# Side-chain replacements in a minibinder against CutA

The starting design was a helical minibinder of 76 residues, set against the bacterial divalent-cation tolerance protein CutA.

Target sequence: MSTPLPGTSTEGLLAVITTVATRDDALRLAHALVGQRLVACAQLSAIESVYVWAGAVQQEPEYRLLFKTTTARYPALVAALQALHPYELPAIVAVPLEASAAFADWVRAGTQS

Starting binder sequence: GKIEEGIRAFRAFLEHGKKYGFSKKIAMQVEIAAKRLGLYDEEFDRLFQAYARSRETEEEIRLIEQMIEHLERRRQ

A model of the two together, with the target as the first chain:
């Protein structure tokens, strides 16, 4: 883990991941959450999801969203995802994010309310 | 109440499915909502099982509509 540059914030960063069924849903969430400054950016990927449901292994396409944000914004981001997400039980998972100092500063600046 | 919340949720699922088609992930969300809201009875379960097995969009639309209609009758 690299040490932050002198004079930069040390507030923790998170990569937050969710999935939706369609590209339109993914874009709607991305634009809303970036526009609300709950995340600094959103990345969309077409993926294949594999899971058990109804007694069988299922496989079907979805879209994954990866948001970059801060620990301070996370509770508000979760609330917004729960309100806006088309799923009844959305995946909302977060992992600590280590970033270069300049990029970390950009994320922190972009998520100021 | 719970039945009215279910009707709203299922109408939203229906409109989404009309536009994009129905996926198994969406059927899973229907199941999760129905369990949380306590919507299962014998008729609802029959309709849901038919919906979950269906591979035809028009049939899926009809089955979700029938689930909504059943909930509307229970609300009365």
């Amino acid at each position: 883990m690299s040490t932050p540059l002198p004079g930069t914030s040390t507030e923790g960063l998170l990569a937050v991941i969710t999935t939706v069924a369609t590209r339109d849903d993914a874009l709607r969430l991305a634009h809303a959450l970036v526009g609300q400054r709950l995340v600094a950016c959103a990345q969309l990927s077409a993926i294949e999801s594999v899971y058990v449901w109804a007694g069988a292994v299922q496989q079907e396409p979805e879209y994954r969203l990866l948001f970059k944000t801060t620990t301070a914004r996370y509770p508000a981001l979760v609330a917004a995802l729960q309100a806006l997400h088309p799923y009844e039980l959305p995946a909302i998972v977060a992992v600590p994010l280590e970033a270069s100092a300049a990029f970390a500063d950009w994320v922190r600046a972009g998520t100021q309310s | 109440g719970k039945i009215e919340e279910g009707i709203r949720a299922f109408r939203a699922f229906l409109e989404h499915g009309k536009k994009y088609g129905f996926s198994k992930k969406i059927a899973m969300q229907v199941e999760i909502a129905a369990k949380r809201l306590g919507l299962y009875d014998e008729e609802f379960d029959r309709l849901f099982q038919a919906y979950a097995r269906s591979r035809e969009t028009e049939e899926e639309i009809r089955l979700i509509e029938q689930m909504i209609e059943h909930l509307e009758r229970r609300r009365q």

The binder's second helix supplied most of the interface. Its Lys24 and Lys25 formed backbone hydrogen bonds to the target's strands, while Ala27, Met28 and Glu31 gathered around target Trp53, joined by Phe48 from the third helix. Binder Gln29, Ile32, Ala33 and Arg36 lay along the target loop comprising Tyr87, Glu88 and Leu89. From the first helix, His16 and Tyr20 hydrogen-bonded to target Asp25 and Asp24, respectively.

Each candidate was made from the best design so far, called the parent, and compared with it. All structures and binding changes described here are computational predictions, not experimental observations.

## Lys25→Leu

In the Lys25→Leu candidate, predicted binding was weaker than in the parent. Binder Lys25 had rested against target Tyr51, Glu62 and Tyr87, with backbone hydrogen bonds to target Tyr51 and Glu60. Leucine still touched the strands, but those bonds disappeared, and both it and binder Ile26 lost contact with target Tyr87. The shorter, branched side chain appeared to suit this site less well, and lysine was retained.

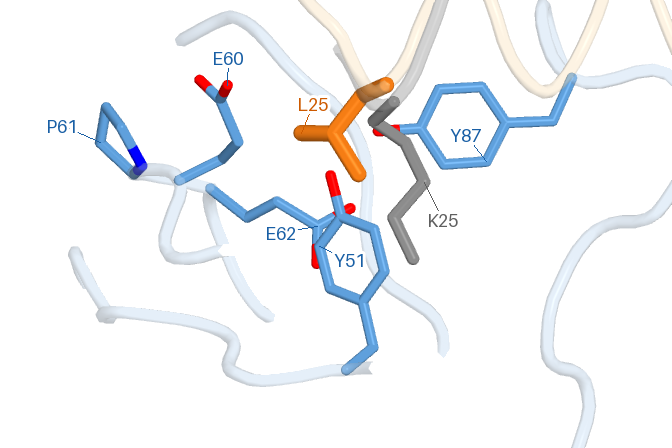
Binder Lys25→Leu near target Tyr51, Glu60, Glu62 and Tyr87, with the old side chain gray, the new one orange and target residues blue. Each close-up shows one of several predicted models, with close polar atoms joined by dashes; the description keeps to bonds found in a majority of the models.

## Leu37→Arg and Glu43→Arg

With Leu37→Arg and Glu43→Arg, the design was predicted to bind better. Neither position touched the target consistently, before or after. Elsewhere, binder Ser23 gained a hydrogen bond to target Glu60, binder Arg36 gained one to the backbone of target Glu88, and the binder's own Tyr51 met target Trp53. Binder His16 and Ile26 lost their contacts with target Asp25 and Tyr87. Added positive charge may have complemented this acidic surface, although neither replacement was tested alone. This candidate became the parent.

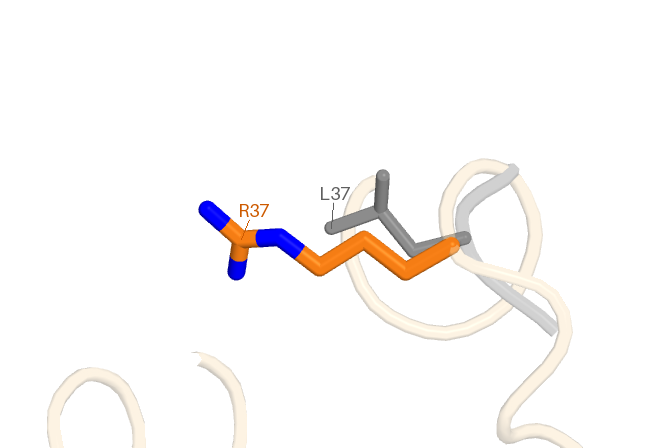
Binder Leu37→Arg, with no target residue close enough to be drawn.

## Met28→Ile and Gln29→Val

For Met28→Ile with Gln29→Val, computed binding deteriorated sharply. Binder Met28 had lain against target Tyr51 and Trp53, while binder Gln29 touched target Tyr87 and hydrogen-bonded to the backbone of Glu88 and Leu89. The candidate could not be placed reliably, so its contacts were unknown. Valine cannot make glutamine's side-chain hydrogen bonds, and both new residues are β-branched, which tends to disfavor helices. Either factor could have contributed, and the pair was discarded.

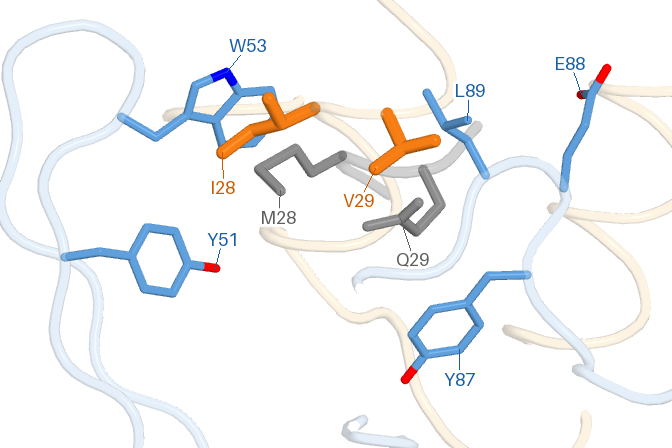
Binder Met28→Ile and Gln29→Val with target Tyr51, Trp53, Tyr87, Glu88 and Leu89.

## Ala27→Gly and Gln49→Arg

In the candidate carrying Ala27→Gly and Gln49→Arg, the modelled association was stronger than in the parent. Binder Ala27 had packed against target Trp53, which glycine only grazed. Binder position 49 brushed target Ala54 before and both Ala54 and Gly55 afterward, while binder Arg53 lost a hydrogen bond to the backbone of target Ala54. These contacts did not explain the gain. Both replacements were carried forward.

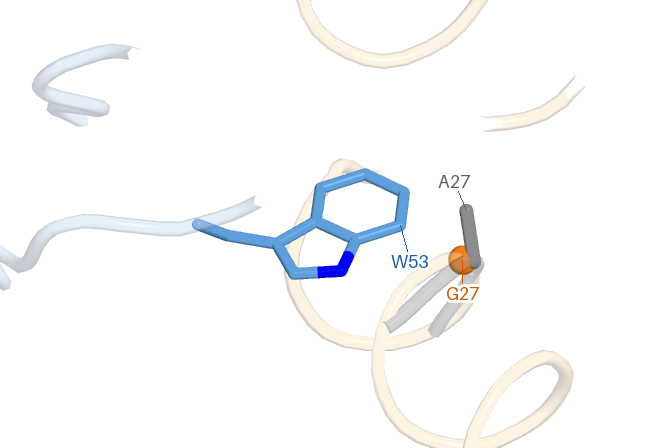
Binder Ala27→Gly beside target Trp53.

## Lys25→Leu and Ile32→Tyr

As for Lys25→Leu with Ile32→Tyr, the design was predicted to bind far worse. Leucine kept the backbone hydrogen bonds this time, but lost lysine's contact with target Tyr87 and the salt bridge it made to target Glu62 in this parent. Tyrosine, like isoleucine, lay against target Glu88 and Leu89, but binder Arg36 lost its packing and hydrogen bond with Glu88. The larger ring may have crowded the loop, compounding the loss of lysine. The parent was kept.

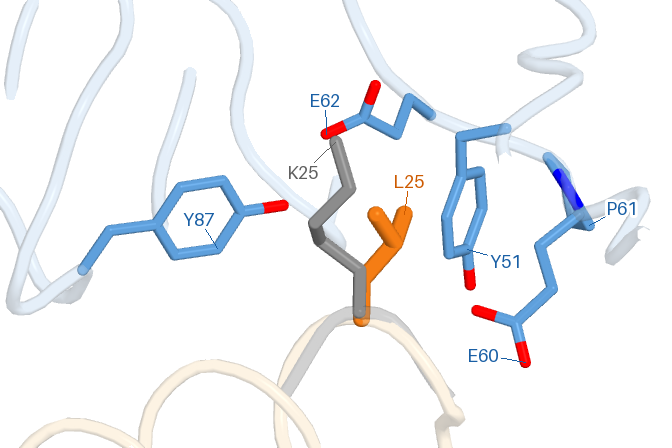
Binder Lys25→Leu among target Tyr51, Glu60, Glu62 and Tyr87.

## Lys25→Ile

For the Lys25→Ile candidate, predicted binding deteriorated. Isoleucine preserved the backbone hydrogen bonds and the packing against target Tyr51, Glu62 and Tyr87, but could not form the salt bridge to Glu62. Together with the leucine results, this suggested that a hydrophobic side chain was an incomplete substitute for a long, positive one beside the target's glutamates. Lysine stayed.

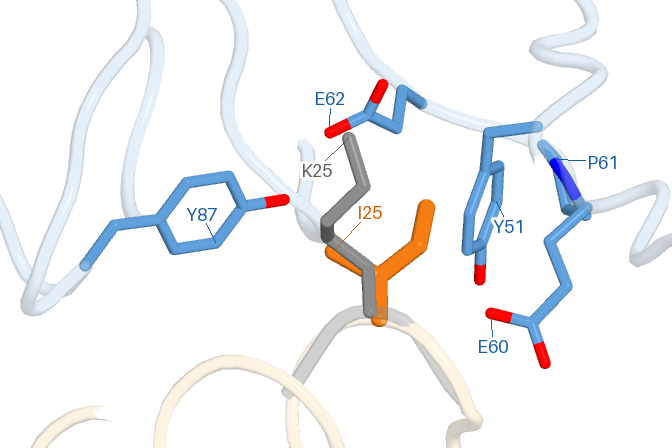
Binder Lys25→Ile among target Tyr51, Glu60, Glu62 and Tyr87.

## His16→Tyr

In the His16→Tyr candidate, computed binding was about as strong as in the parent. Both rings only skimmed target Thr22, and binder Tyr20 lost its hydrogen bond to target Asp24 without evident cost. This edge of the interface seemed tolerant, but the replacement was not adopted.

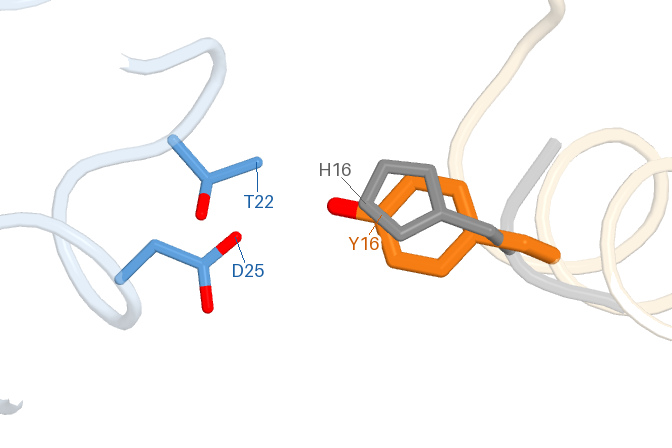
Binder His16→Tyr near target Thr22 and Asp25.

## His16→Tyr and Lys24→Asn

With His16→Tyr and Lys24→Asn together, the design ended up with poorer predicted binding. Binder Tyr16 now met target Ala21 and Thr22 and hydrogen-bonded to Asp25. Asparagine preserved lysine's contacts with target Trp53, Gln58 and Glu60 and added a hydrogen bond to Gln58. However, binder Ser23 and Ala52 lost their hydrogen bonds to the target strands. Since His16→Tyr alone had been neutral, the missing length or charge of Lys24 was the likelier cause. Neither replacement was kept.

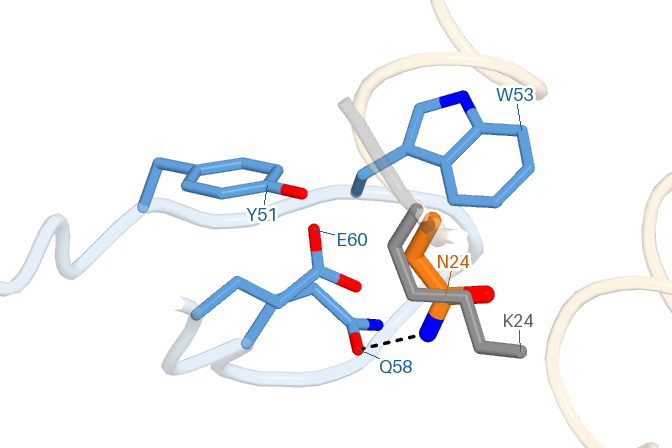
Binder Lys24→Asn with target Tyr51, Trp53, Gln58 and Glu60.

## Ala52→Glu and Arg53→Lys

For Ala52→Glu with Arg53→Lys, binding was expected to persist essentially unchanged. Binder position 52 stayed against target Trp53 but lost its backbone hydrogen bond to target Gln58, and position 53 gave up its faint contact with target Ala54 and Ala56. New hydrogen bonds, including one from binder Lys24 to target Gln58, may have compensated. The parent remained in place.

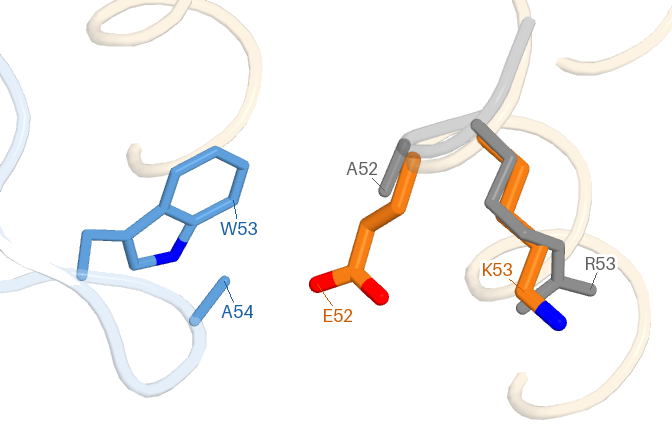
Binder Ala52→Glu and Arg53→Lys near target Trp53 and Ala54, with the old binder laid onto the new pose.

## Phe48→Ile

In the Phe48→Ile candidate, modelled affinity roughly matched the parent's. Isoleucine leaned on target Trp53 as phenylalanine had, while contacts elsewhere were both gained and lost. An aromatic ring therefore seemed unnecessary at this third-helix position, though isoleucine offered no advantage and was not retained.

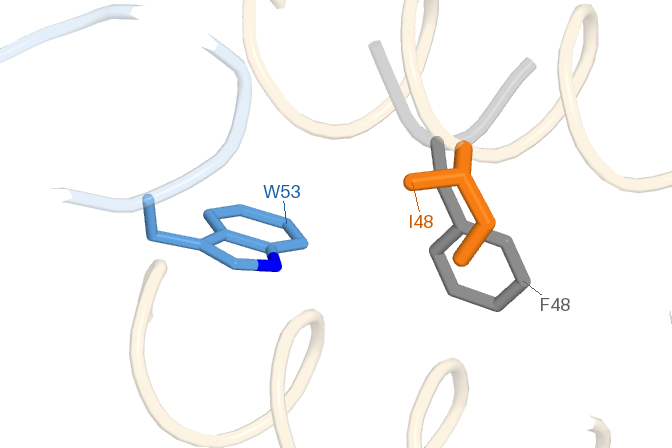
Binder Phe48→Ile beside target Trp53.

## Gly27→Tyr and Ile32→Asn

As for Gly27→Tyr with Ile32→Asn, predicted binding ended up far worse. In the parent, binder Gly27 lay just within reach of target Trp53, and binder Ile32 covered target Glu88 and Leu89. No dependable bound arrangement emerged for the candidate. Tyrosine may have been too bulky beside the tryptophan, or asparagine too polar for the loop contact, but the effects could not be separated. Both were dropped.

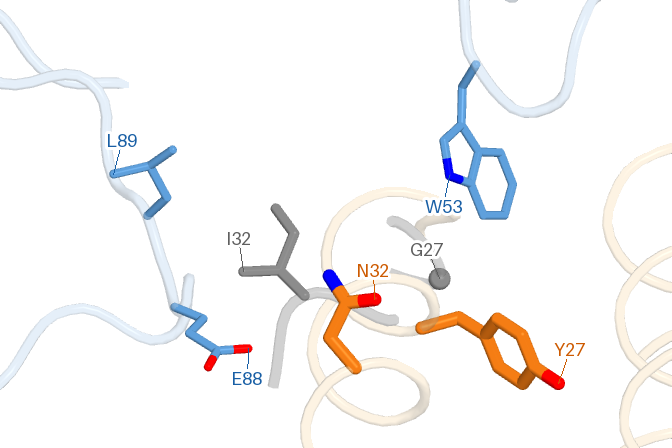
Binder Gly27→Tyr and Ile32→Asn with target Trp53, Glu88 and Leu89.

## Arg36→Glu and Tyr51→Arg

For Arg36→Glu with Tyr51→Arg, computed binding deteriorated greatly. Binder Arg36 had held target Glu88 through packing, a salt bridge and a hydrogen bond to its backbone, and binder Tyr51 had touched target Trp53. The candidate's position on the target was too uncertain to assign contacts. Repulsion between the new glutamate and target Glu88 was a plausible cause, as was the loss of aromatic packing. The parent was unchanged.

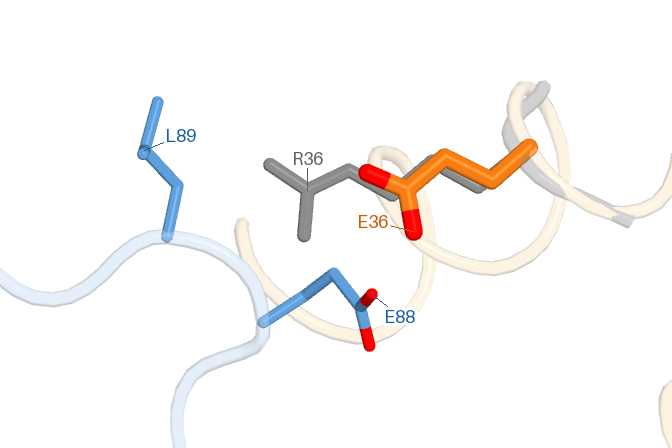
Binder Arg36→Glu near target Glu88 and Leu89, with the candidate laid onto the parent's pose.

## Ile32→Met and Phe48→Leu

In the candidate with Ile32→Met and Phe48→Leu, the predicted interaction was weaker than in the parent. Methionine still met target Glu88 and Leu89, and leucine still met target Trp53. The shifts elsewhere matched those of the neutral Phe48→Ile candidate, so contacts alone did not explain the decline. Flexible methionine may have fitted the loop less snugly, although a cost from leucine could not be excluded. The pair was set aside.

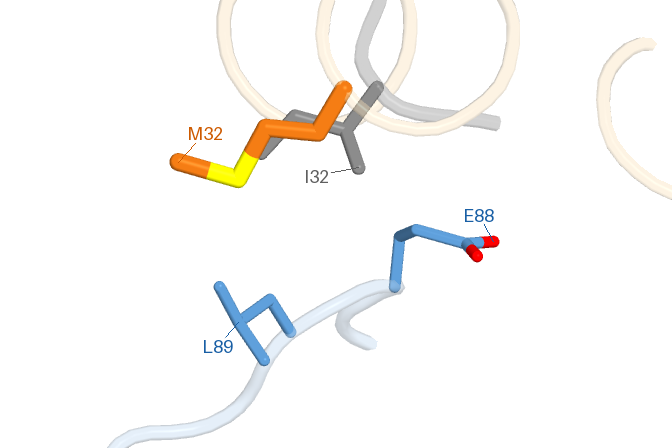
Binder Ile32→Met beside target Glu88 and Leu89.

## Lys18→Leu

With Lys18→Leu, the design was predicted to bind better. Neither residue at this first-helix position made lasting contact with the target, and the interface contacts stayed the same. Any benefit was presumably indirect, perhaps through better packing within the binder. This candidate became the parent.

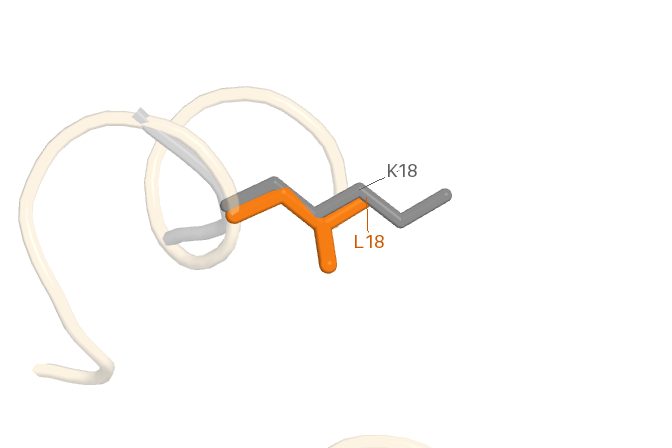
Binder Lys18→Leu, with no target residue near enough to appear.

## His16→Tyr and Lys24→Pro

For His16→Tyr with Lys24→Pro, modelled binding deteriorated. Tyrosine engaged target Ala21, Thr22 and Asp25, where histidine had only grazed Thr22. Proline remained against target Trp53 and Gln58 but lost lysine's backbone hydrogen bond to target Glu60, consistent with its lack of an amide hydrogen. That loss may have mattered, but the asparagine candidate had declined with the bond intact, suggesting that lysine's side chain also contributed. Neither replacement was adopted.

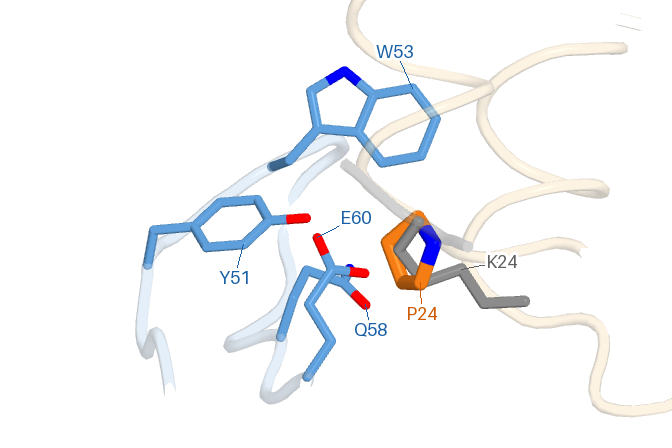
Binder Lys24→Pro with target Tyr51, Trp53, Gln58 and Glu60.

## His16→Tyr and Ile26→Val

In the candidate combining His16→Tyr and Ile26→Val, predicted binding was about as strong as in the parent. Tyrosine gained hydrogen bonds to target Thr22 and Asp25, while the smaller valine scarcely reached target Ala21 and Tyr87, against which isoleucine had rested. The effects may have cancelled, or both may have been small. The parent was retained.

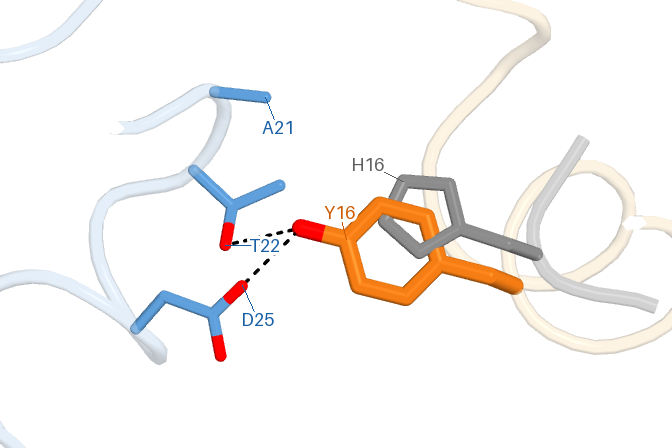
Binder His16→Tyr near target Ala21, Thr22 and Asp25.

## Lys24→Pro and Ile26→Val

As for Lys24→Pro with Ile26→Val, the design was computed to bind worse. Proline again lost the backbone hydrogen bond to target Glu60, valine made no stable contact, and binder Glu31 and Tyr51 no longer packed against target Trp53. Because both proline candidates declined, whereas valine had been tolerated alongside His16→Tyr, the replacement of Lys24 was the likelier cause. This pair was not carried forward.

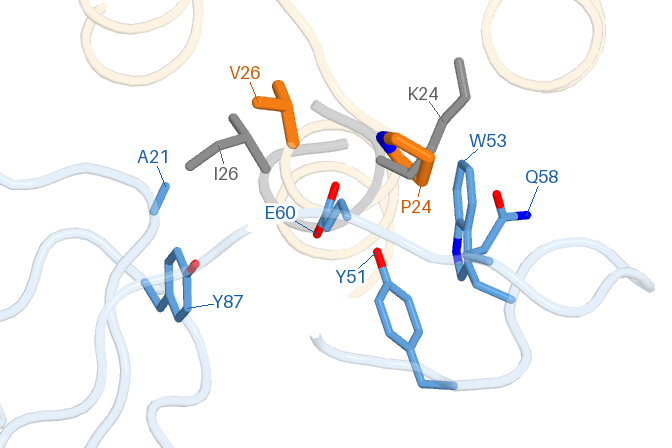
Binder Lys24→Pro and Ile26→Val with target Ala21, Tyr51, Trp53, Gln58, Glu60 and Tyr87.

## The final design and what the predictions favor

The best design overall carried Lys18→Leu, Ala27→Gly, Leu37→Arg, Glu43→Arg and Gln49→Arg. It was predicted to bind far better than the starting design, and its interface was modelled with confidence.

Final binder sequence: GKIEEGIRAFRAFLEHGLKYGFSKKIGMQVEIAAKRRGLYDERFDRLFRAYARSRETEEEIRLIEQMIEHLERRRQ

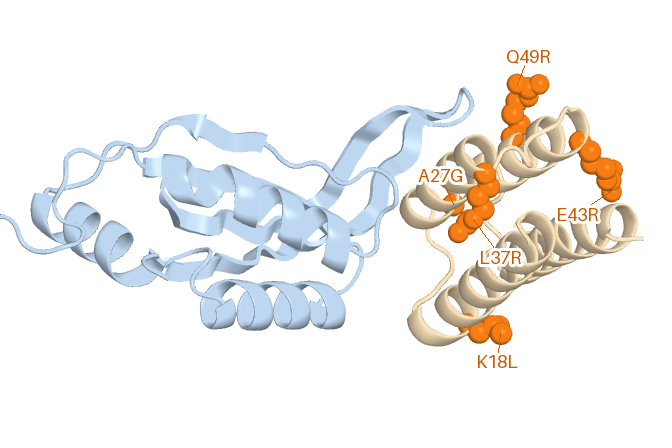
The whole final complex, with the target pale blue, the binder pale orange and side chains that differ from the start as orange spheres.

The predictions favored a second helix that spanned the target's strands and its Tyr87–Leu89 loop. At the strands, they favored lysine at binder positions 24 and 25, with backbone hydrogen bonds intact and Lys25 paired with target Glu62. At the loop, the favored binder offered polar Gln29 to the target backbone, branched, hydrophobic Ile32 to target Glu88 and Leu89, and positive Arg36 to Glu88. Around target Trp53, it placed hydrophobic Met28, hydrogen-bonding Glu31 and aromatic Phe48 and Tyr51, although isoleucine also served at position 48.

The replacements to avoid, by these predictions, were leucine or isoleucine at binder position 25 and probably asparagine or proline at 24. Evidence from pairs alone also argued against β-branched residues at 28 and 29, bulk at 27, exchanging Ile32, and an acid at 36 combined with arginine at 51. Every predicted gain came from replacements at the margin of the interface or outside it, so the favored course was to preserve the central contacts and adjust their surroundings, where added positive charge may have suited the target's acidic face.